The target is the lasso peptide biosynthesis PqqD family chaperone from Micromonospora ureilytica.

Target sequence: MTLSLRRDVVLNEVDDGLVLLDERTGRYWHLNGTAEQMLRELLAGHSPAETAHRLTAVPANDAPVDDEFRNRVTADVQAFVDGLVRAKLVTT

Starting nanobody, numbered sequentially along the chain: QVQLQESGGGLVQPGGSLRLSCAASGFTFSNYDMRWYRQAPGEEREFVAFISLYGFNTNYADSVKGRFTISRDNGKNTLYLQMNSLKPEDTAVYFCVASGLFDPPSWGQGTQVTVSS

The two are predicted to dock like this:
Amino acid sequence: MTLSLRRDVVLNEVDDGLVLLDERTGRYWHLNGTAEQMLRELLAGHSPAETAHRLTAVPANDAPVDDEFRNRVTADVQAFVDGLVRAKLVTT
Amino acid sequence: QVQLQESGGGLVQPGGSLRLSCAASGFTFSNYDMRWYRQAPGEEREFVAFISLYGFNTNYADSVKGRFTISRDNGKNTLYLQMNSLKPEDTAVYFCVASGLFDPPSWGQGTQVTVSS
Repeated sequence: MTLSLRRDVVLNEVDDGLVLLDERTGRYWHLNGTAEQMLRELLAGHSPAETAHRLTAVPANDAPVDDEFRNRVTADVQAFVDGLVRAKLVTT
Repeated sequence: QVQLQESGGGLVQPGGSLRLSCAASGFTFSNYDMRWYRQAPGEEREFVAFISLYGFNTNYADSVKGRFTISRDNGKNTLYLQMNSLKPEDTAVYFCVASGLFDPPSWGQGTQVTVSS
């Protein structure tokens, strides 16, 4: 899946995440830091599963993240994409 | 409705330690990124520490790296800040800040930390 911002959507970095502004409608969304990371990974071409892996990466001497939890995070990333599409912020 | 209540502040000598807590209610804590900010009198609010909703990404202001540790306990709906090797310049009101994926940040009322002999 290749995800792109719609051409009228602009990004502004803020201290606690990202603001997406749709310049056609004037609507805006605050994305927290985790949502910002999801968006940046997806725009870079990573799949939802690859994005979930990056969101749950741990230092080598920490306990590994189990597959059930990572599958939950993958589903969260997929739901995030669906939300962006529904809000007409991105194209696939 | 997001509610955040900080505690654990107080007066401590230089070199001492404090552990701040932030009790969260009115939202699903595990779905929120959490931050600590601080504000000294006459200064702008300053970022201190960040922990993601999944708990795996943390970040710190350069001024506190190696001395402060952010953590969260989703079972207790509580955010923590362990502050070690405290300095007079750490004196400030410390704020707990929560944000969901699509939500603007919500702020607690703050807890005072004073580092003085």

Every structure and change in binding described here is predicted, not measured.

What is the predicted consequence of Asp33→Trp + Leu53→Pro + Gly100→Phe? The nanobody's Asp33 hydrogen-bonds to the target's Gly33 and Thr34, its Leu53 rests on Thr34, and its Gly100 backbone bonds to Asn32. Binding is predicted to fall sharply. No reliable pose emerges; two bulky rings may crowd this polar patch. The starting design remains the current lead.

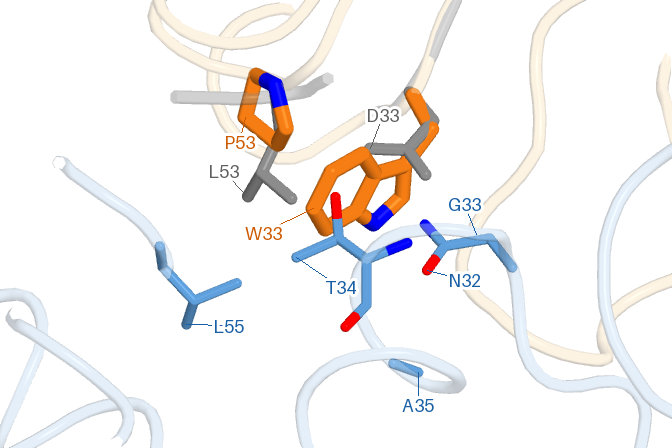
Asp33→Trp and Leu53→Pro laid onto the starting pose near target Asn32 and Thr34, with old side chains gray, new ones orange and the target blue. Only one of the repeated predictions is pictured each time, with dashes for its possible hydrogen bonds; a bond that most other predictions lack is treated as absent in the text.

Is Tyr54→Trp + Asn57→Arg + Leu101→Phe deleterious? Tyr54 lies against the target's Thr34, Met38, Leu55, Phe69 and Val73 and bonds to Asp76. The nanobody's Asn57 bonds to target Gln37, and its Leu101 touches Thr34 and Ala35. No, it is predicted to be advantageous, and becomes the current lead. Trp54 keeps the Asp76 bond, Arg57 reaches the target's backbone at Arg54 and Leu55, and Phe101 adds target Met38 and Phe80. Larger rings may fill this hydrophobic surface better, though the credit cannot be divided.

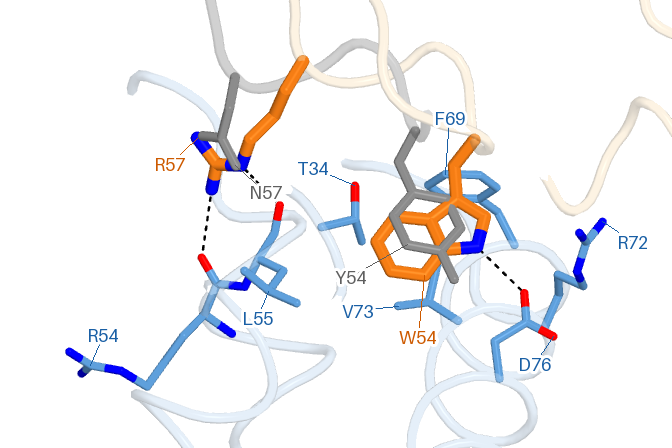
Tyr54→Trp and Asn57→Arg beside target Arg54, Leu55, Phe69 and Asp76.

Does Asp33→Gln + Phe101→Pro improve binding? Asp33 bonds to target Thr34, while Phe101 buries its ring and pairs its backbone with target Asn32. No, predicted binding is much worse. The complex cannot be modelled confidently. Proline lacks both the aromatic ring and a backbone NH, which may matter here.

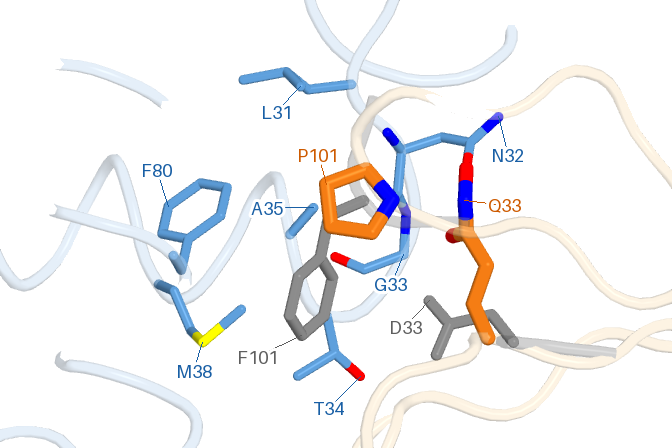
Phe101→Pro and Asp33→Gln near target Asn32, Thr34 and Phe80.

What follows from Phe56→Leu + Phe101→Tyr? Phe56 covers the target's Thr56, Ala57, Val58, Val65 and Phe69; Phe101 sits among target Thr34, Ala35, Met38 and Phe80. Computed binding is greatly reduced. Leu56 retains only target Thr56 and Phe69, and Tyr101 loses Thr34 and the Asn32 backbone bond. The added hydroxyl may suit this largely nonpolar site poorly.

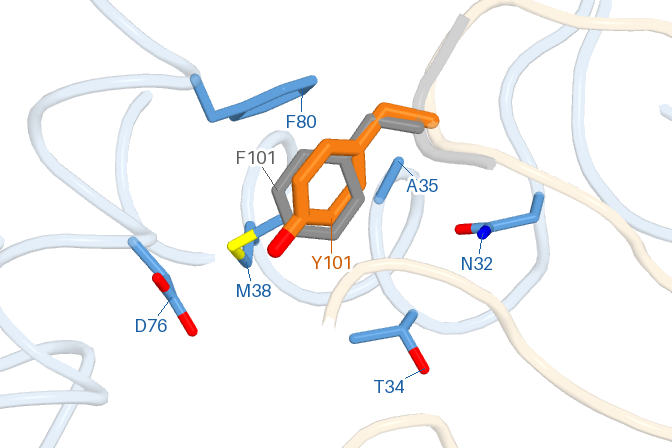
Phe101→Tyr among target Asn32, Ala35, Met38 and Phe80.

Is Asp33→Tyr + Arg35→His + Phe102→Leu harmful? Asp33 bonds to target Thr34, Arg35 touches target Asp16, and Phe102 nestles against target Leu31, Phe80, Gly83 and Leu84. Yes, it is predicted to be severely harmful. With no dependable pose, we can only suspect that disturbing polar and hydrophobic anchors together is too much.

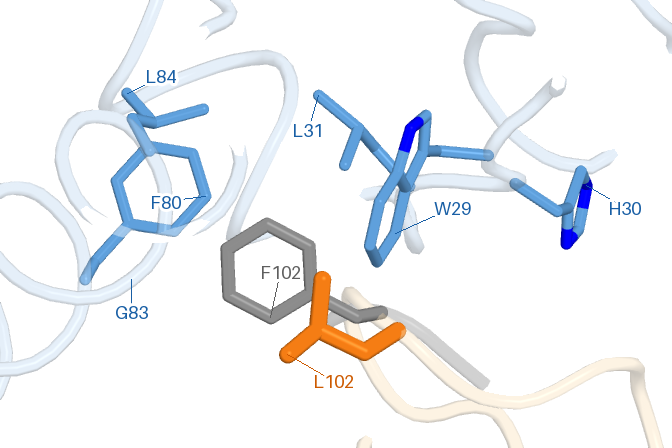
Phe102→Leu laid onto the lead's pose by target Leu31, Phe80 and Leu84.

Does Asp33→Tyr + Trp54→Tyr + Arg57→Tyr help? These residues hydrogen-bond, respectively, to the target's Thr34, its Asp76, and its backbone at Arg54 and Leu55. No, modelled binding is far weaker. The placement is again uncertain. Since the starting design docks with Tyr54, suspicion falls more on the other replacements, especially the loss of the compact Asp33.

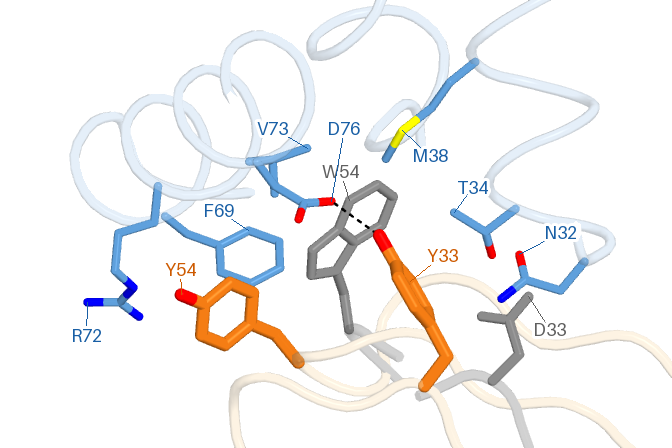
Trp54→Tyr and Asp33→Tyr near target Thr34, Phe69 and Asp76.

How does Ser99→Ala + Gly100→Arg + Phe102→Tyr affect binding? The backbones of Ser99 and Gly100 bond to target Asn32, and Phe102 occupies the patch around target Leu84. A large reduction is predicted. Ala99 and Arg100 make no lasting contact, Phe101 loses its bond to target Asn32, and Tyr102 trades target Gly83 for Trp29. The CDR3 loop may need glycine's flexibility to wrap around that asparagine.

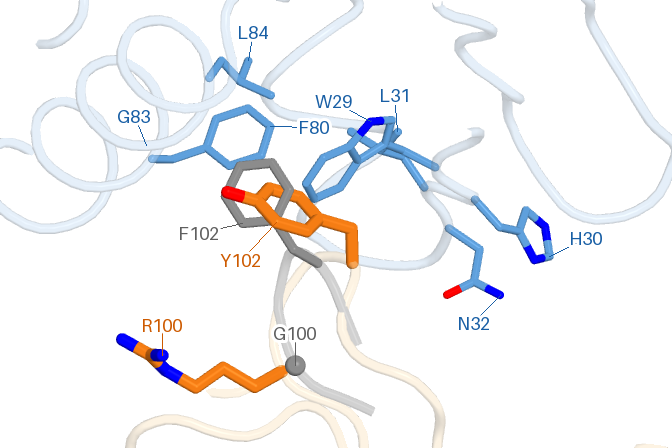
Phe102→Tyr and Gly100→Arg near target Trp29, Asn32 and Leu84.

Is Phe50→Arg + Phe56→Ser + Ser99→Phe deleterious? Phe50 grazes target Thr34, Phe56 lies along the target's Val58 loop, and Ser99 bonds through its backbone to target Asn32. Yes, strongly so in the prediction. No convincing complex forms, so contacts cannot tell us which replacement is responsible.

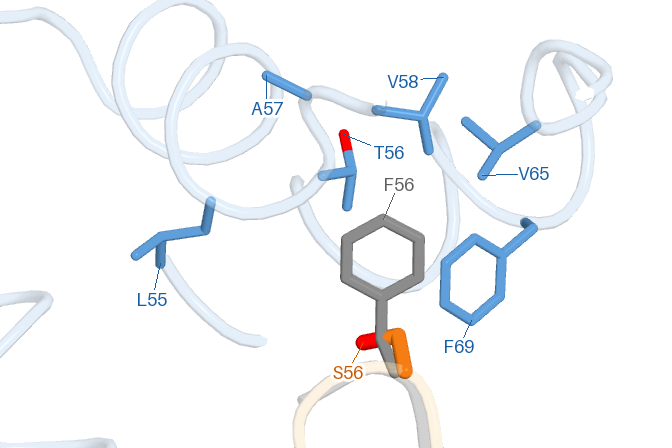
Phe56→Ser laid onto the lead's pose by target Val58, Val65 and Phe69.

Does Asn31→Ser + Phe101→Pro improve binding? Asn31 has no consistent partner, whereas Phe101 engages the target's Asn32, Thr34, Ala35, Met38 and Phe80. No, binding is expected to be much worse. Ser31 also makes no lasting contact, and Pro101 merely brushes the surface, without the backbone bond. Proline is therefore the likelier cause.

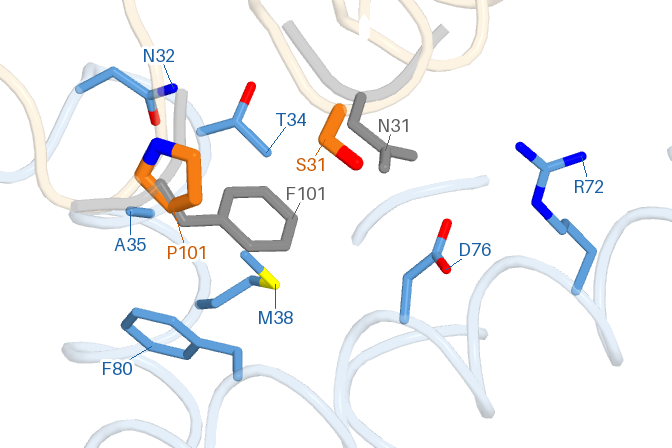
Phe101→Pro and Asn31→Ser with target Asn32, Met38, Arg72 and Phe80.

What does Pro104→Glu + Pro105→Arg do? Pro104 skims target His30, and Pro105 rests against it. Predicted binding drops steeply. Arg105 forms a salt bridge with target Asp16, but the nanobody's Arg35 loses that residue and Glu104 finds no partner. An exposed ion pair may not repay the loss of two loop-stiffening prolines.

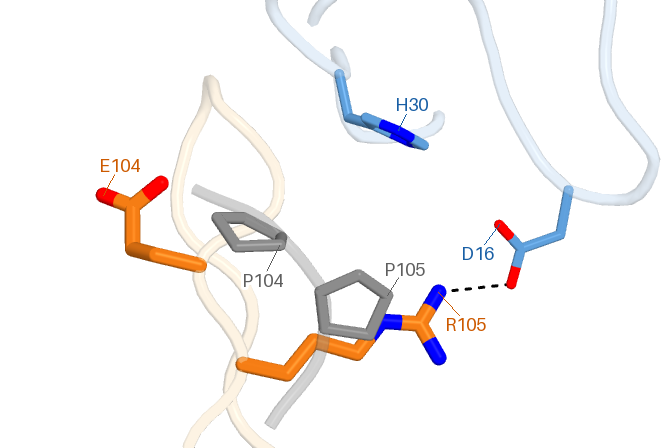
Pro105→Arg and Pro104→Glu near target Asp16 and His30.

Is Phe56→Asn + Asp103→Gly harmful? Phe56 spreads over the target's Val58 loop and Phe69, while Asp103 hardly reaches target His30. No, a large gain is predicted, and this variant becomes the current lead. Asn56 hydrogen-bonds to the target's backbone at Leu55 and Val58, and Gly103 pairs backbones with His30. The nanobody's Asn31 and Trp54 also pick up target Arg72. A small amide and a flexible glycine probably allow a closer fit to exposed backbone, though neither is tested alone.

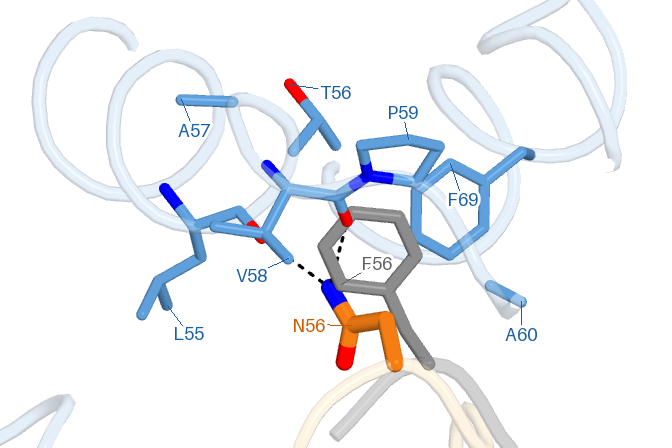
Phe56→Asn beside target Leu55, Val58, Ala60 and Phe69.

Does Asn56→Ile + Pro104→Gly help? Asn56 holds the target's Leu55 and Val58 backbone, and Pro104 lightly touches target His30. No, predicted binding is worse. Ile56 packs against target Thr56 and Phe69 and gains a backbone bond to Ala60, but its side chain cannot replace the amide's bonds, a plausible cost. The nanobody's Ser30 and Asn31 also release target Arg72.

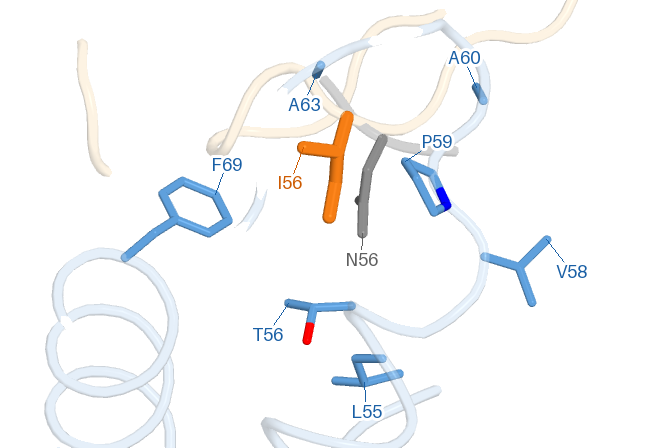
Asn56→Ile beside target Thr56, Val58, Ala60 and Phe69.

What is the consequence of Asn31→Asp + Trp54→Tyr + Phe102→Gln? Asn31 bonds to target Arg72, Trp54 spans the surface from target Leu55 to Asp76, and Phe102 covers target Leu31, Phe80, Gly83 and Leu84. Modelled binding is greatly reduced. Asp31 gains a salt bridge to target Arg72 and Tyr54 keeps most contacts, but Gln102 touches only target Trp29. Vacating that hydrophobic patch is probably the main cost.

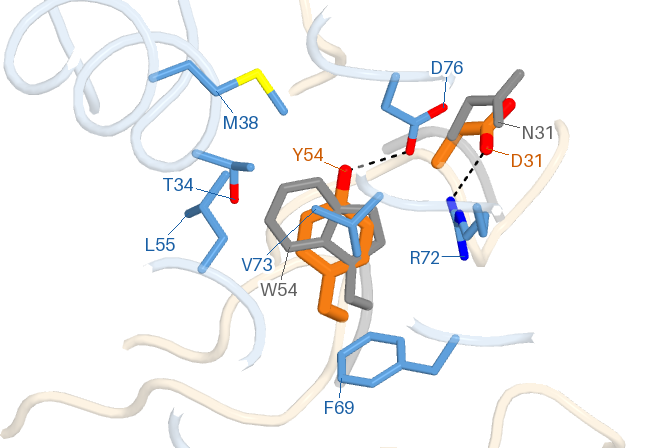
Trp54→Tyr and Asn31→Asp near target Phe69, Arg72 and Asp76.

Is Asn31→Asp + Asp33→Glu + Phe101→Tyr deleterious? Asn31 bonds to target Arg72, Asp33 to target Asn32, Gly33 and Thr34, and Phe101 now reaches target Asp76 as well as Phe80. Yes, the predicted loss is large. Asp31 pairs with target Arg72 but sits near the like-charged Asp76. Glu33 loses the bond to target Asn32, and Tyr101 loses target Asp76 and Phe80. Repulsion and a poorer ring fit may both contribute.

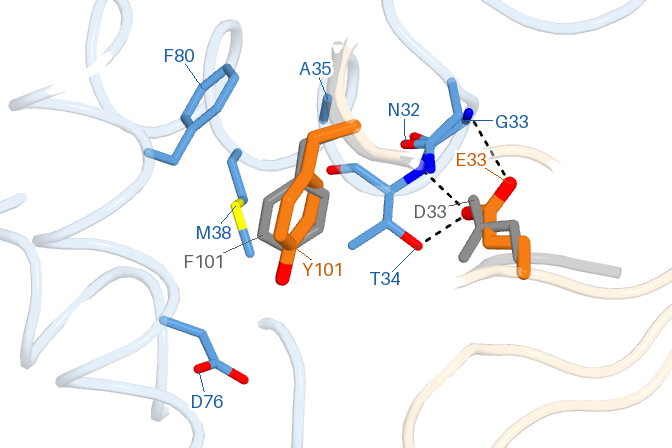
Phe101→Tyr and Asp33→Glu near target Asn32, Thr34, Asp76 and Phe80.

Does Phe101→Pro + Pro105→Arg improve binding? Phe101 holds target Asn32 and the neighbouring hydrophobic site, and Pro105 leans on target His30. No, computed binding is far worse. Arg105 again bridges to target Asp16, but Pro101 makes only glancing contacts. The salt bridge apparently cannot make up for the ring and its backbone bond.

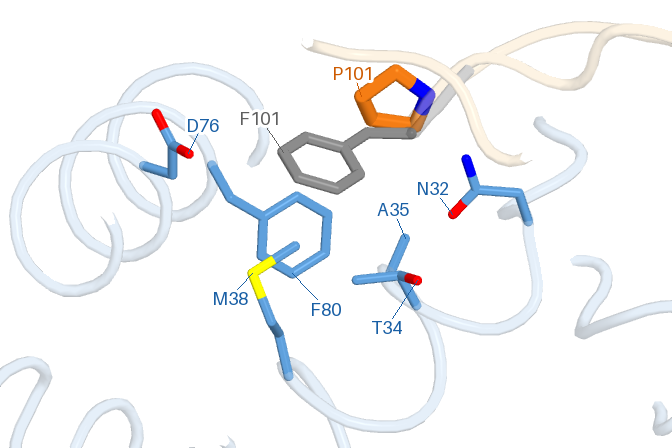
Phe101→Pro among target Asn32, Ala35, Met38 and Phe80.

How does Gly55→Asp + Pro104→Phe affect binding? Gly55 just brushes target Ala60, as Pro104 does target His30. A large reduction is predicted. Phe104 packs against target Tyr28 and His30, Asp55 has no steady partner, and the nanobody's Asn56 loses target Phe69. The contacts hardly explain so large a fall; glycine and proline may be shaping their loops.

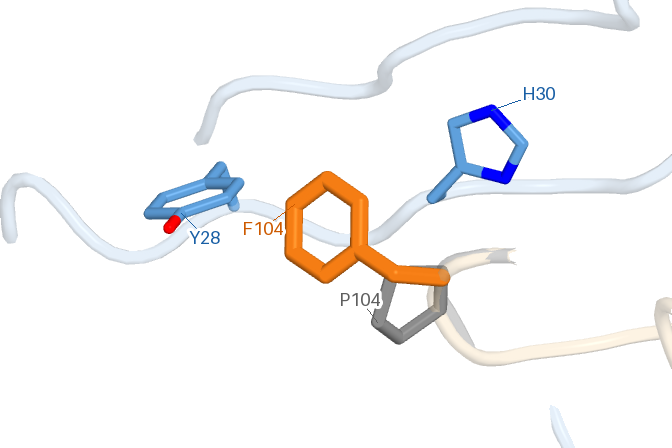
Pro104→Phe beside target Tyr28 and His30.

The best design overall carries Tyr54→Trp + Phe56→Asn + Asn57→Arg + Leu101→Phe + Asp103→Gly. It is predicted to bind far better than the start, with a confidently modelled interface.

Final nanobody: QVQLQESGGGLVQPGGSLRLSCAASGFTFSNYDMRWYRQAPGEEREFVAFISLWGNRTNYADSVKGRFTISRDNGKNTLYLQMNSLKPEDTAVYFCVASGFFGPPSWGQGTQVTVSS

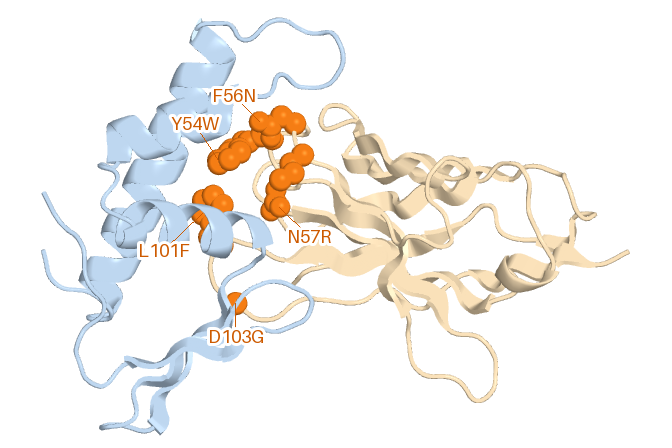
The final complex, with the target pale blue, the nanobody pale orange and the changed side chains as orange spheres.

So what does this target want? The predictions favor three aromatic anchors on the nanobody: Trp54 against target Leu55, Phe69 and Val73, with a hydrogen bond to Asp76; Phe101 against target Ala35, Met38 and Phe80; and Phe102 against target Leu31, Phe80 and Leu84.

Around these, they favor closely fitting hydrogen bonds. The nanobody's short Asp33 and the backbone of its residues 99 to 101 hold the target's Asn32 to Thr34 stretch. Its Asn56 meets the target's Leu55 and Val58 backbone, and its Gly103 pairs with His30. At the edges, its Asn31, Arg35 and Arg57 meet target Arg72, Asp16 and Gln37, respectively.

The predictions disfavor anything larger at nanobody positions 33 and 100, proline or tyrosine at 101, a polar side chain at 102, and replacing Gly55, Pro104 or Pro105, even to gain a salt bridge. Because replacements always come in groups here, each single-position preference remains an inference.